# Tuning a minibinder against a bacterial SCP domain

The target is a bacterial SCP domain-containing protein, possibly just one domain of it. The binding site centres on a strand, with loops and helices around it that supply several aromatic side chains.

Target sequence: MKTCILAAIVLATAAPAFASDMTDQILAVHNRERAEVGVAPLVWSDELADGAQQWADHLAGSGKFEHSSTGDGENLWMGTTGYYSYSQMAQGWADEKALFKYGAFPDLSTDGNWASVGHYTQMIWSNTTQVGCAKGTGSGMDVLVCRYRTPGNYWGQKPY

Starting binder, 63 residues: MTVVEKILKEAKKKNIDIQFILSILPYKGYLKIRVIIKDKGELKERDIYYYDNGKIEVRKVIR

Structure prediction before any mutation:
């Protein structure tokens, strides 16, 4: 008796292509800033997003607020649940642009402190090609974690 | 104690009347916290710098 392997053709319901609200909003802010400085757009990475989700859940659950040690670039944001859109969260990083001075890392800030612009410079870092983000929620706070590959903010290098 | 509870505790010690925490960003050696405070009956937006050593500073928002 031959085993009949019926490949079930799953009829893909054509749900309207509502790309993830997070993915669209995060990419729009990053790629707007990158276009402004002439740098190629980022592409979303589900792998980075999955890792970001684990860290976001950890931070939200523990109430800690600290970077991981994955070797990827990483931007963190925390704020009151439901108050901010993803665009506004990413804009909080992009606003550091006001202190940005073009030059080789760490000489990138008008205030003499590269940390003041480090979220922004990661967003526009030309050698970075991928971003993936996730949100964790706990105790009335949202925690947004974005991870970047290849990581930016290398000593002695220019962001673009 | 969560990072939010630590911030609120230090603010209370300094008589900073935080009404609302808007956002928190991490920097090397400190957190920058955007807040709404009540000061002499008025609501004001401020940045709080919370350092690793537990010190806290309040600054005007610079845009």
């Amino acid at each position: 008796m031959k085993t009949c392997i019926l490949a079930a053709i799953v009829l893909a319901t054509a749900a309207p292509a509502f790309a993830s609200d997070m993915t669209d909003q995060i990419l729009a802010v990053h790629n707007r800033e990158r276009a402004e400085v002439g740098v190629a757009p980022l592409v979303w990475s589900d792998e980075l997003a999955d890792g970001a989700q684990q860290w976001a859940d950890h931070l939200a659950g523990s109430g800690k607020f600290e970077h991981s040690s994955t070797g990827d670039g990483e931007n963190l944001w925390m704020g009151t649940t439901g108050y901010y859109s993803y665009s506004q969260m990413a804009q909080g990083w992009a606003d550091e642009k006001a202190l940005f001075k073009y030059g080789a890392f760490p000489d990138l800030s008008t205030d003499g402190n590269w940390a003041s612009v480090g979220h922004y410079t990661q967003m526009i870092w030309s050698n970075t090609t991928q971003v993936g983000c996730a949100k964790g929620t706990g105790s009335g706070m949202d925690v947004l974690v974005c991870r970047y590959r290849t990581p930016g903010n290398y000593w002695g290098q220019k962001p673009y | 104690m969560t990072v939010v509870e630590k911030i609120l505790k230090e603010a209370k010690k300094k008589n900073i009347d935080i009404q609302f925490i808007l956002s928190i960003l991490p920097y090397k050696g400190y957190l920058k916290i955007r807040v709404i405070i009540k000061d002499k009956g008025e609501l004001k937006e401020r940045d709080i710098y919370y350092y690793d050593n537990g010190k806290i500073e309040v600054r005007k928002v610079i845009r």

The binder lays its first strand along target Met78 and Thr80, while its N-terminal end meets target Gly63 and Phe65. All structures and effects on binding here are a model's predictions, not measurements. Each candidate mutates the best design so far and is compared with it.

## 1. What does Phe20Met do?

Binder Phe20, in the first strand, rests against target Thr80 and Tyr83.

Prediction: The candidate ranks higher, and Met20 is carried forward. Methionine only grazes those two residues, so the contacts don't explain the gain.

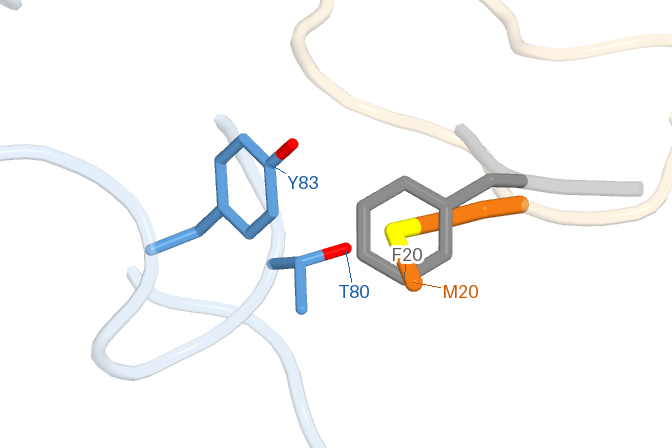
Phe20Met beside target Thr80 and Tyr83, with the old side chain gray, the new one orange and target residues blue. The close-ups each come from a single predicted structure, whose polar contacts are dashed; the text follows the consensus of the predictions, so the two can differ.

## 2. How do Pro26Gln and Tyr30Phe fare?

Binder Pro26 packs against target Phe65 and Leu76, and its backbone hydrogen-bonds to target His119. Tyr30, in the binder's second strand, brushes target Ser116.

Prediction: Binding is predicted to be much weaker. Gln26 loses Leu76 but keeps the other contacts, and Phe30 skims target Asn113. Proline's compact ring may suit this hydrophobic spot better, though either mutation could be responsible.

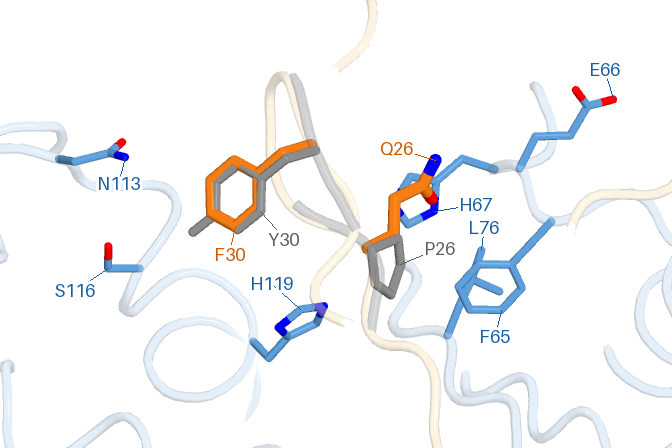
Pro26Gln and Tyr30Phe with target Phe65, Leu76, Asn113, Ser116 and His119.

## 3. What about Ile24Val with Tyr30Lys?

Binder Ile24 lies against target Phe65 and Met78 and pairs its backbone with Met78. Tyr30 has only its faint contact with target Ser116.

Prediction: This candidate ranks far lower, with no reliable binding pose. Valine may leave the hydrophobic patch underfilled, but the lysine's effect can't be separated out.

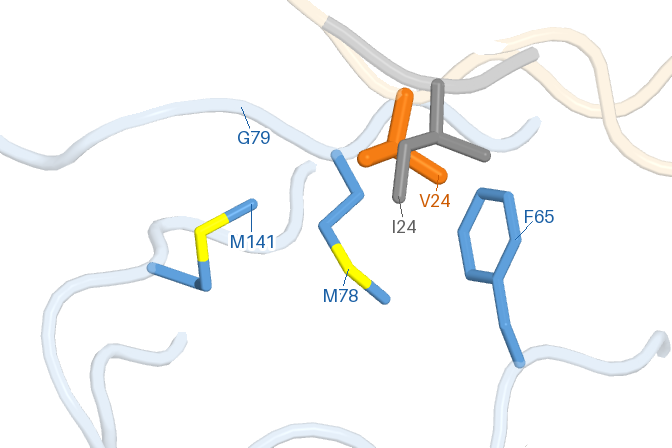
Ile24Val laid onto the earlier design's pose, near target Phe65 and Met78.

## 4. What follows from Thr2Ser, Pro26Met and Tyr27Ser?

Binder Thr2 touches target Gly63, and Pro26 sits on target Phe65 and Leu76. Binder Tyr27 hydrogen-bonds to target Glu96 and packs against it, Ala115, Ser116 and His119.

Prediction: The result is a far poorer predicted binder that cannot be placed with confidence. Serine is too short to match tyrosine's reach, one plausible cause among the three changes.

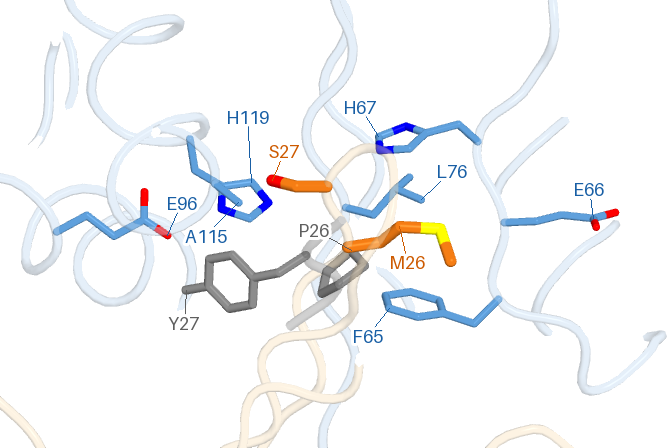
Pro26Met and Tyr27Ser with target Phe65, Leu76, Glu96 and His119.

## 5. What does Val3Tyr change?

Val3, in the binder's helix, makes a backbone hydrogen bond with target Gly63 and nestles against target Phe65 and Met78.

Prediction: The mutation is predicted to diminish binding sharply, and no dependable pose emerges. Tyrosine is probably too bulky for the space valine fills.

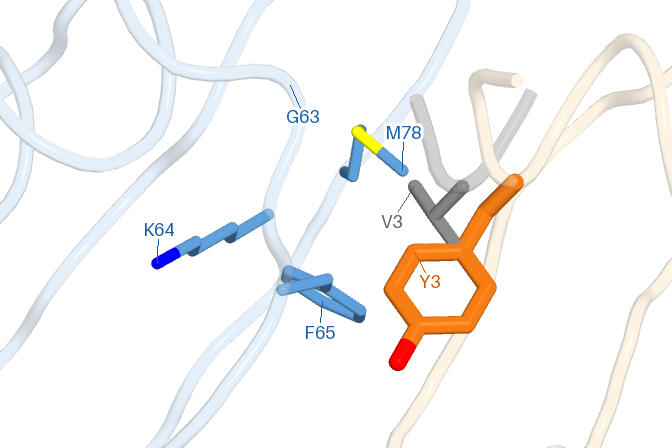
Val3Tyr near target Gly63, Phe65 and Met78.

## 6. How do Ser23Thr and Ile33Val compare?

Binder Ser23 faces target Trp77 and Tyr84. Ile33, in the binder's second strand, has no lasting target contact.

Prediction: The pair is predicted to bind better, and both mutations stay. Thr23 keeps both aromatic neighbours and Val33 remains off the interface, while binder Val4 loses its packing on target Met141 and binder Leu22 on target Tyr84. Threonine's extra methyl and preference for strands may help, though Val33 could contribute.

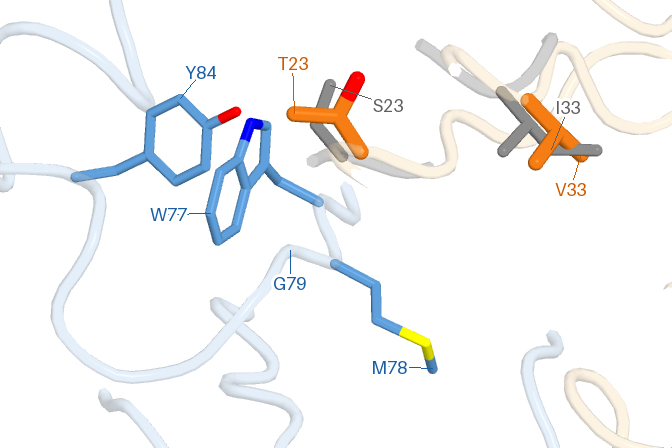
Ser23Thr and Ile33Val, with target Trp77 and Tyr84.

## 7. What happens with Val4Ile and Tyr27Phe?

Val4, in the binder's helix, now just grazes target Met78 and Met141. Binder Tyr27 offers its hydroxyl to target Glu96.

Prediction: Predicted binding is far weaker. Ile4 is as peripheral as valine, and binder Val3 slips off target Met78. Phe27 keeps target Ala115, Ser116 and His119 but loses Glu96 entirely, making the missing hydroxyl the likeliest, though unproven, cause.

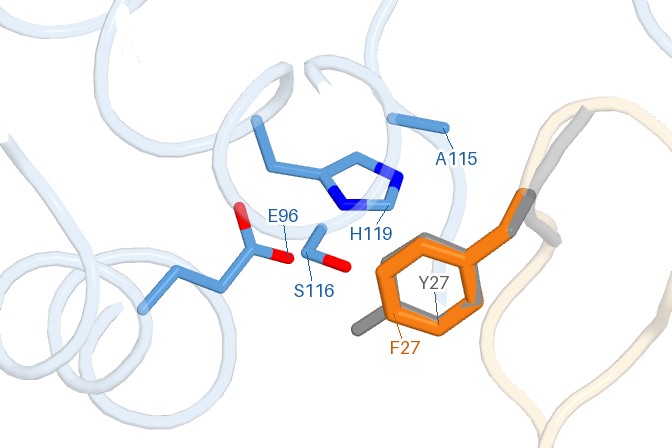
Tyr27Phe among target Glu96, Ala115, Ser116 and His119.

## 8. What is the effect of Leu22Ser?

Binder Leu22 pairs with target Thr80 through a backbone hydrogen bond.

Prediction: The candidate ranks lower. The bond survives and binder Val4 even regains target Met141, so the contacts offer no explanation. Leucine may help hold the binder's strand in shape.

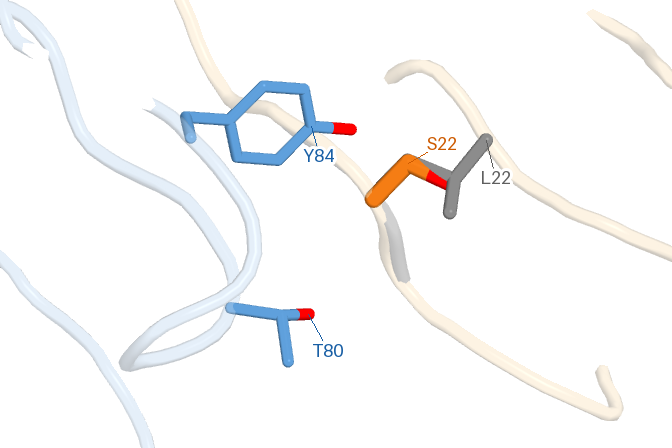
Leu22Ser beside target Thr80 and Tyr84.

## 9. Where do Leu22Gln and Tyr27Trp lead?

Binder Leu22 bonds to target Thr80, while Tyr27 spans target Glu96, Ala115, Ser116 and His119.

Prediction: This version is predicted to bind much worse. Gln22 keeps the Thr80 bond and adds a backbone hydrogen bond to target Tyr84, but Trp27 loses Glu96 and His119. As in candidate 7, another aromatic ring seems a poor stand-in for tyrosine, although losing Leu22 may also cost something.

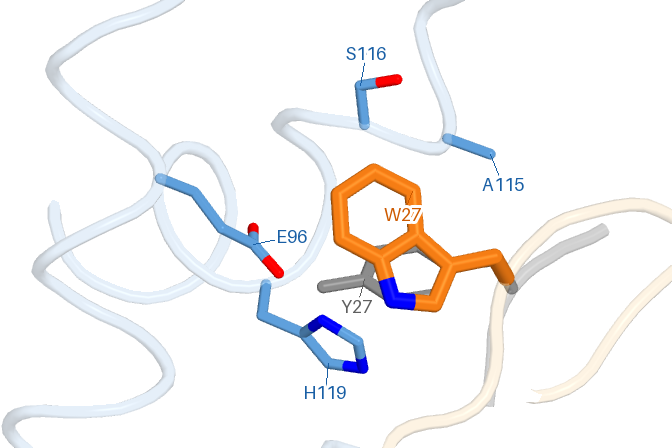
Tyr27Trp with target Glu96, Ala115, Ser116 and His119.

## 10. What do Lys14His, Tyr49Phe and Asn53Asp do?

These positions lie in the binder's helix, third strand and a loop, respectively. None touches the target consistently.

Prediction: The candidate ranks about level and is not adopted. The new residues also stay clear of the target, which fits the lack of change.

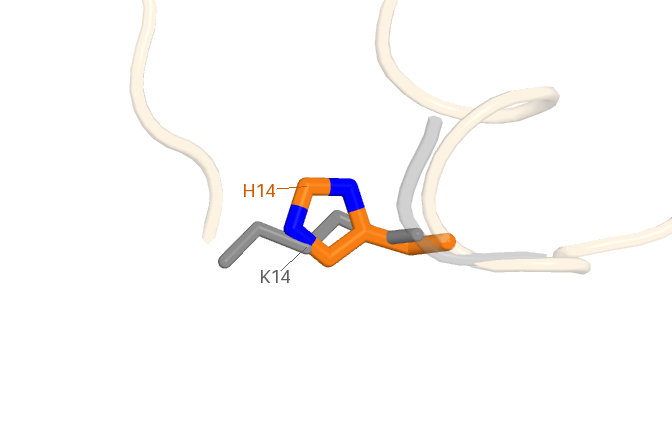
Lys14His, with no target residue close enough to draw.

## 11. How do Thr2Gln and Ile24Ala play out?

Binder Thr2 leans on target Gly63, and Ile24 covers target Phe65 and Met78.

Prediction: Together they are predicted to diminish binding greatly. Gln2 adds a backbone hydrogen bond to Gly63, and binder Met1 picks up target Gly63, Met78 and Ser139. Ala24 retains its partners, but binder Val3 stops packing on target Phe65, and binder Tyr27 on target Glu96. Shrinking residue 24 may unsettle the wider interface, though it isn't tested alone.

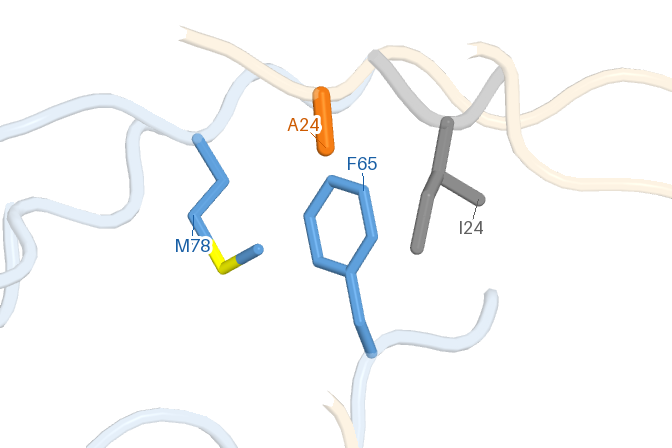
Ile24Ala against target Phe65 and Met78.

## 12. What comes of Thr23Trp, Tyr50Leu and Asn53Asp?

Binder Thr23 packs against target Trp77 and Tyr84. Tyr50, in the binder's third strand, and loop residue Asn53 make no regular target contact.

Prediction: The trio is predicted to boost binding, giving a new best design so far. Trp23 meets the same aromatic pair, Leu50 and Asp53 remain off the interface, and binder Val4 regains target Met141. Tryptophan's broad ring plausibly covers the aromatics better, although the three changes share the credit.

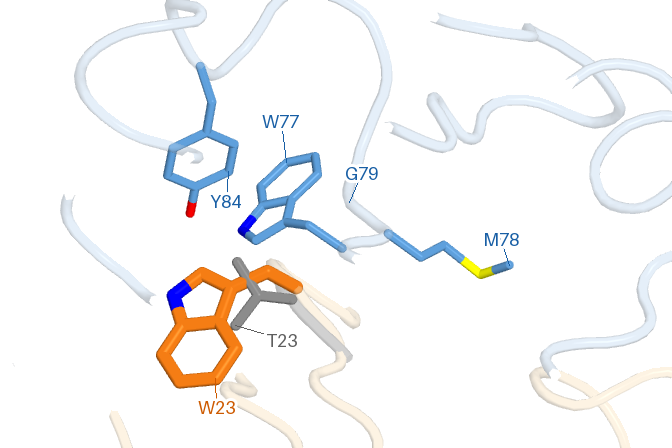
Thr23Trp beside target Trp77 and Tyr84.

## 13. What does Trp23Leu tell us?

Binder Trp23 now lies against target Trp77 and Tyr84.

Prediction: Leucine makes a poorer predicted binder, despite touching both residues. This single change shows that tryptophan itself matters in the model, probably through its larger, flat surface.

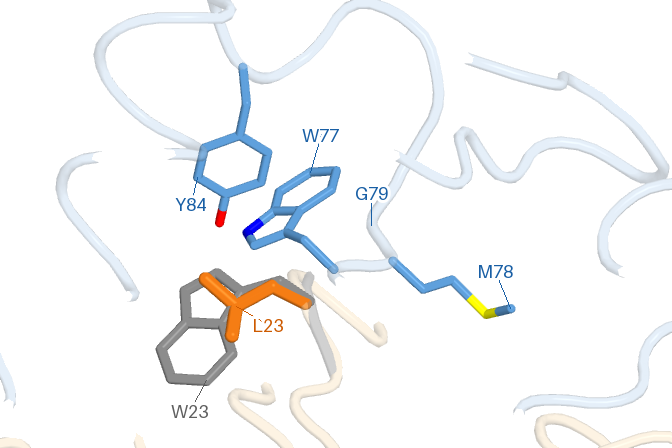
Trp23Leu beside target Trp77 and Tyr84.

## 14. How does Val3Ala fare?

Binder Val3 combines its backbone bond to target Gly63 with packing on target Phe65 and Met78.

Prediction: Predicted binding is weaker. Ala3 keeps the bond but reaches neither hydrophobic residue. Taken with Val3Tyr, this suggests a space that suits a modestly sized nonpolar side chain.

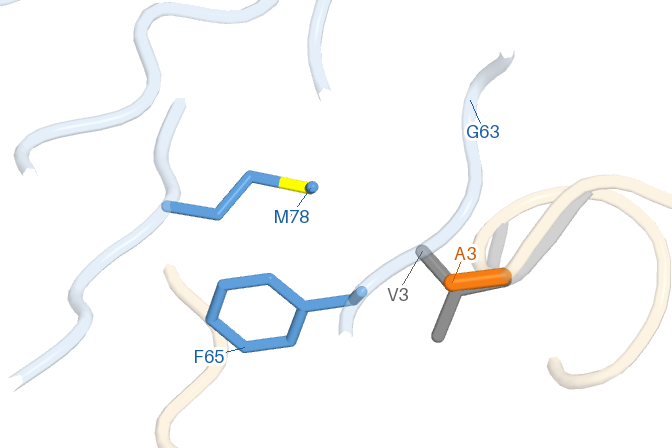
Val3Ala near target Gly63, Phe65 and Met78.

## 15. What about Lys28Met?

Lys28, in a binder loop, lightly touches target Trp114 and Ala115.

Prediction: The ranking is essentially unchanged, so lysine stays. Met28 does pack against Trp114, but this contact at the rim apparently adds little.

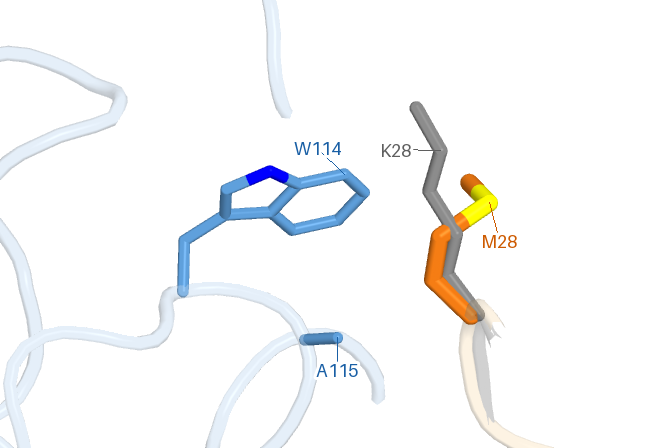
Lys28Met near target Trp114 and Ala115.

## 16. What results from Ile21Ala, Ile24Thr and Pro26Arg?

All three sit in the binder's first strand. Ile21 hydrogen-bonds through its backbone to target Thr80, Ile24 contacts target Phe65 and Met78, and Pro26 meets target Phe65, Leu76 and His119.

Prediction: The candidate ranks much lower, and its pose is uncertain. Polar and charged groups probably suit the surface around Phe65 poorly, but no single mutation can be blamed.

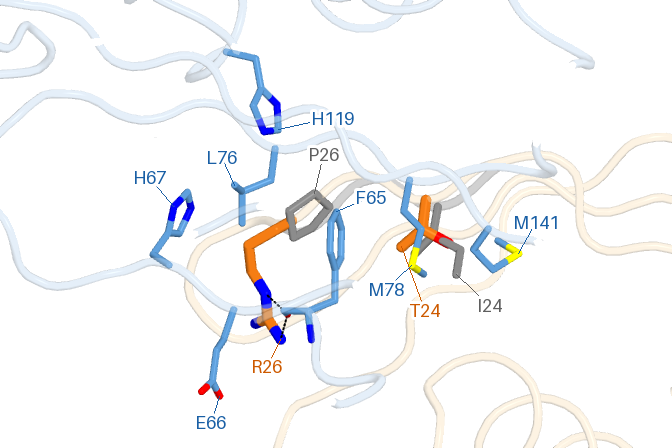
Pro26Arg and Ile24Thr with target Phe65, Leu76 and Met78.

## 17. What does Leu22Pro do?

Binder Leu22 pairs its backbone with target Thr80 and, in the best design so far, packs against target Tyr83.

Prediction: The proline variant is predicted to bind far worse. It keeps a backbone bond to Thr80 and trades Tyr83 for target Tyr84, while binder Met20 settles onto Thr80. Proline lacks a backbone NH and restricts the chain, so it may strain the strand.

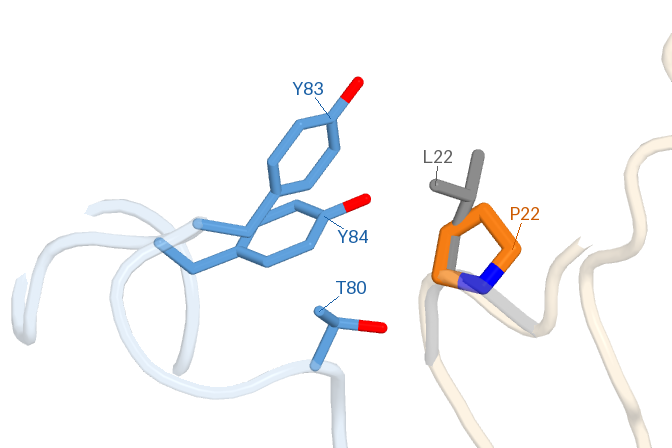
Leu22Pro with target Thr80, Tyr83 and Tyr84.

## 18. How do Met20Tyr, Ile21Leu and Ile24Trp compare?

Binder Met20 now rests on target Tyr83, Ile21 bonds to target Thr80, and Ile24 fits against target Phe65 and Met78.

Prediction: Predicted binding is much weaker, with no trustworthy pose. Tryptophan may overcrowd position 24, though the other two mutations cloud that reading.

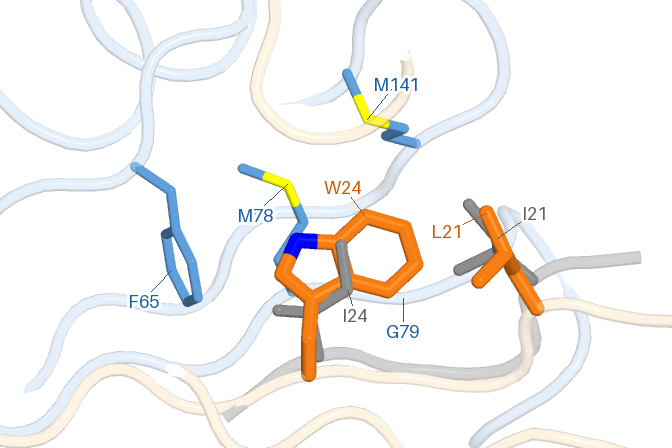
Ile24Trp and Ile21Leu, with target Phe65, Met78 and Met141.

## 19. What happens with Pro26Ala, Lys28Arg and Tyr30Phe?

Binder Pro26 packs against target Phe65 and Leu76. Lys28 skims target Trp114 and Ala115, and Tyr30 skims target Asn113 and Ser116.

Prediction: This combination ranks far lower. Ala26 keeps Phe65 and the backbone bond to target His119 but loses Leu76; Arg28 packs on Trp114, and Phe30 brushes only Asn113. Losing Leu76 echoes candidate 2, but both carry Tyr30Phe, so the cause remains open.

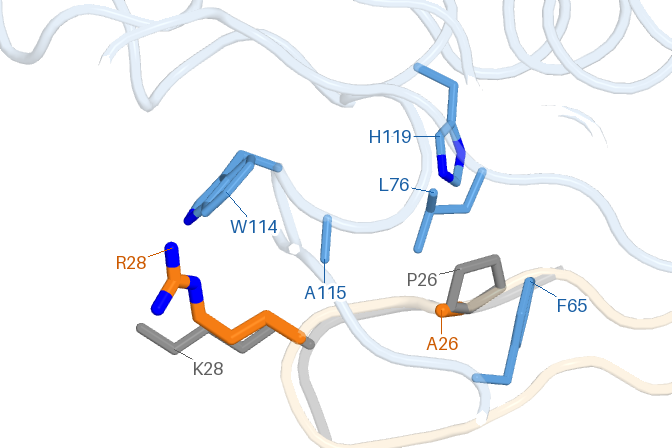
Pro26Ala and Lys28Arg with target Phe65, Leu76, Trp114 and His119.

## What this target wants from a binder

Candidate 12 is the best overall, carrying Phe20Met, Ser23Trp (by way of threonine), Ile33Val, Tyr50Leu and Asn53Asp. It ranks far higher than the start, and its predicted interface is confident.

Final sequence: MTVVEKILKEAKKKNIDIQMILWILPYKGYLKVRVIIKDKGELKERDIYLYDDGKIEVRKVIR

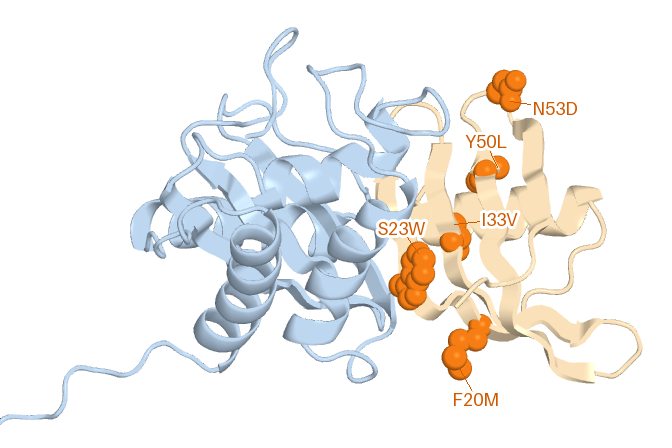
The final complex, with the target pale blue, the binder pale orange and side chains that differ from the start as orange spheres.

The predictions favor a binder strand that pairs with target Met78 and Thr80 through positions 24 and 22. Along it, they prefer methionine to phenylalanine at 20, leucine at 22, and a broad tryptophan at 23 against target Trp77 and Tyr84, with binder Leu25 also resting on Trp77.

Around target Phe65, they favor closely fitted nonpolar residues: binder Val3, Ile24 and Pro26. Binder Tyr27 supplies both a ring for target His119 and a hydroxyl for target Glu96. Every candidate that alters 24, 26 or 27 ranks far lower, though always with other mutations present.

The changes to avoid, by these predictions, are alanine or tyrosine at 3, serine or proline at 22, leucine in place of Trp23, and probably any loss of Tyr27's hydroxyl. An extra contact at the rim, such as with target Trp114, brings no clear predicted gain by itself.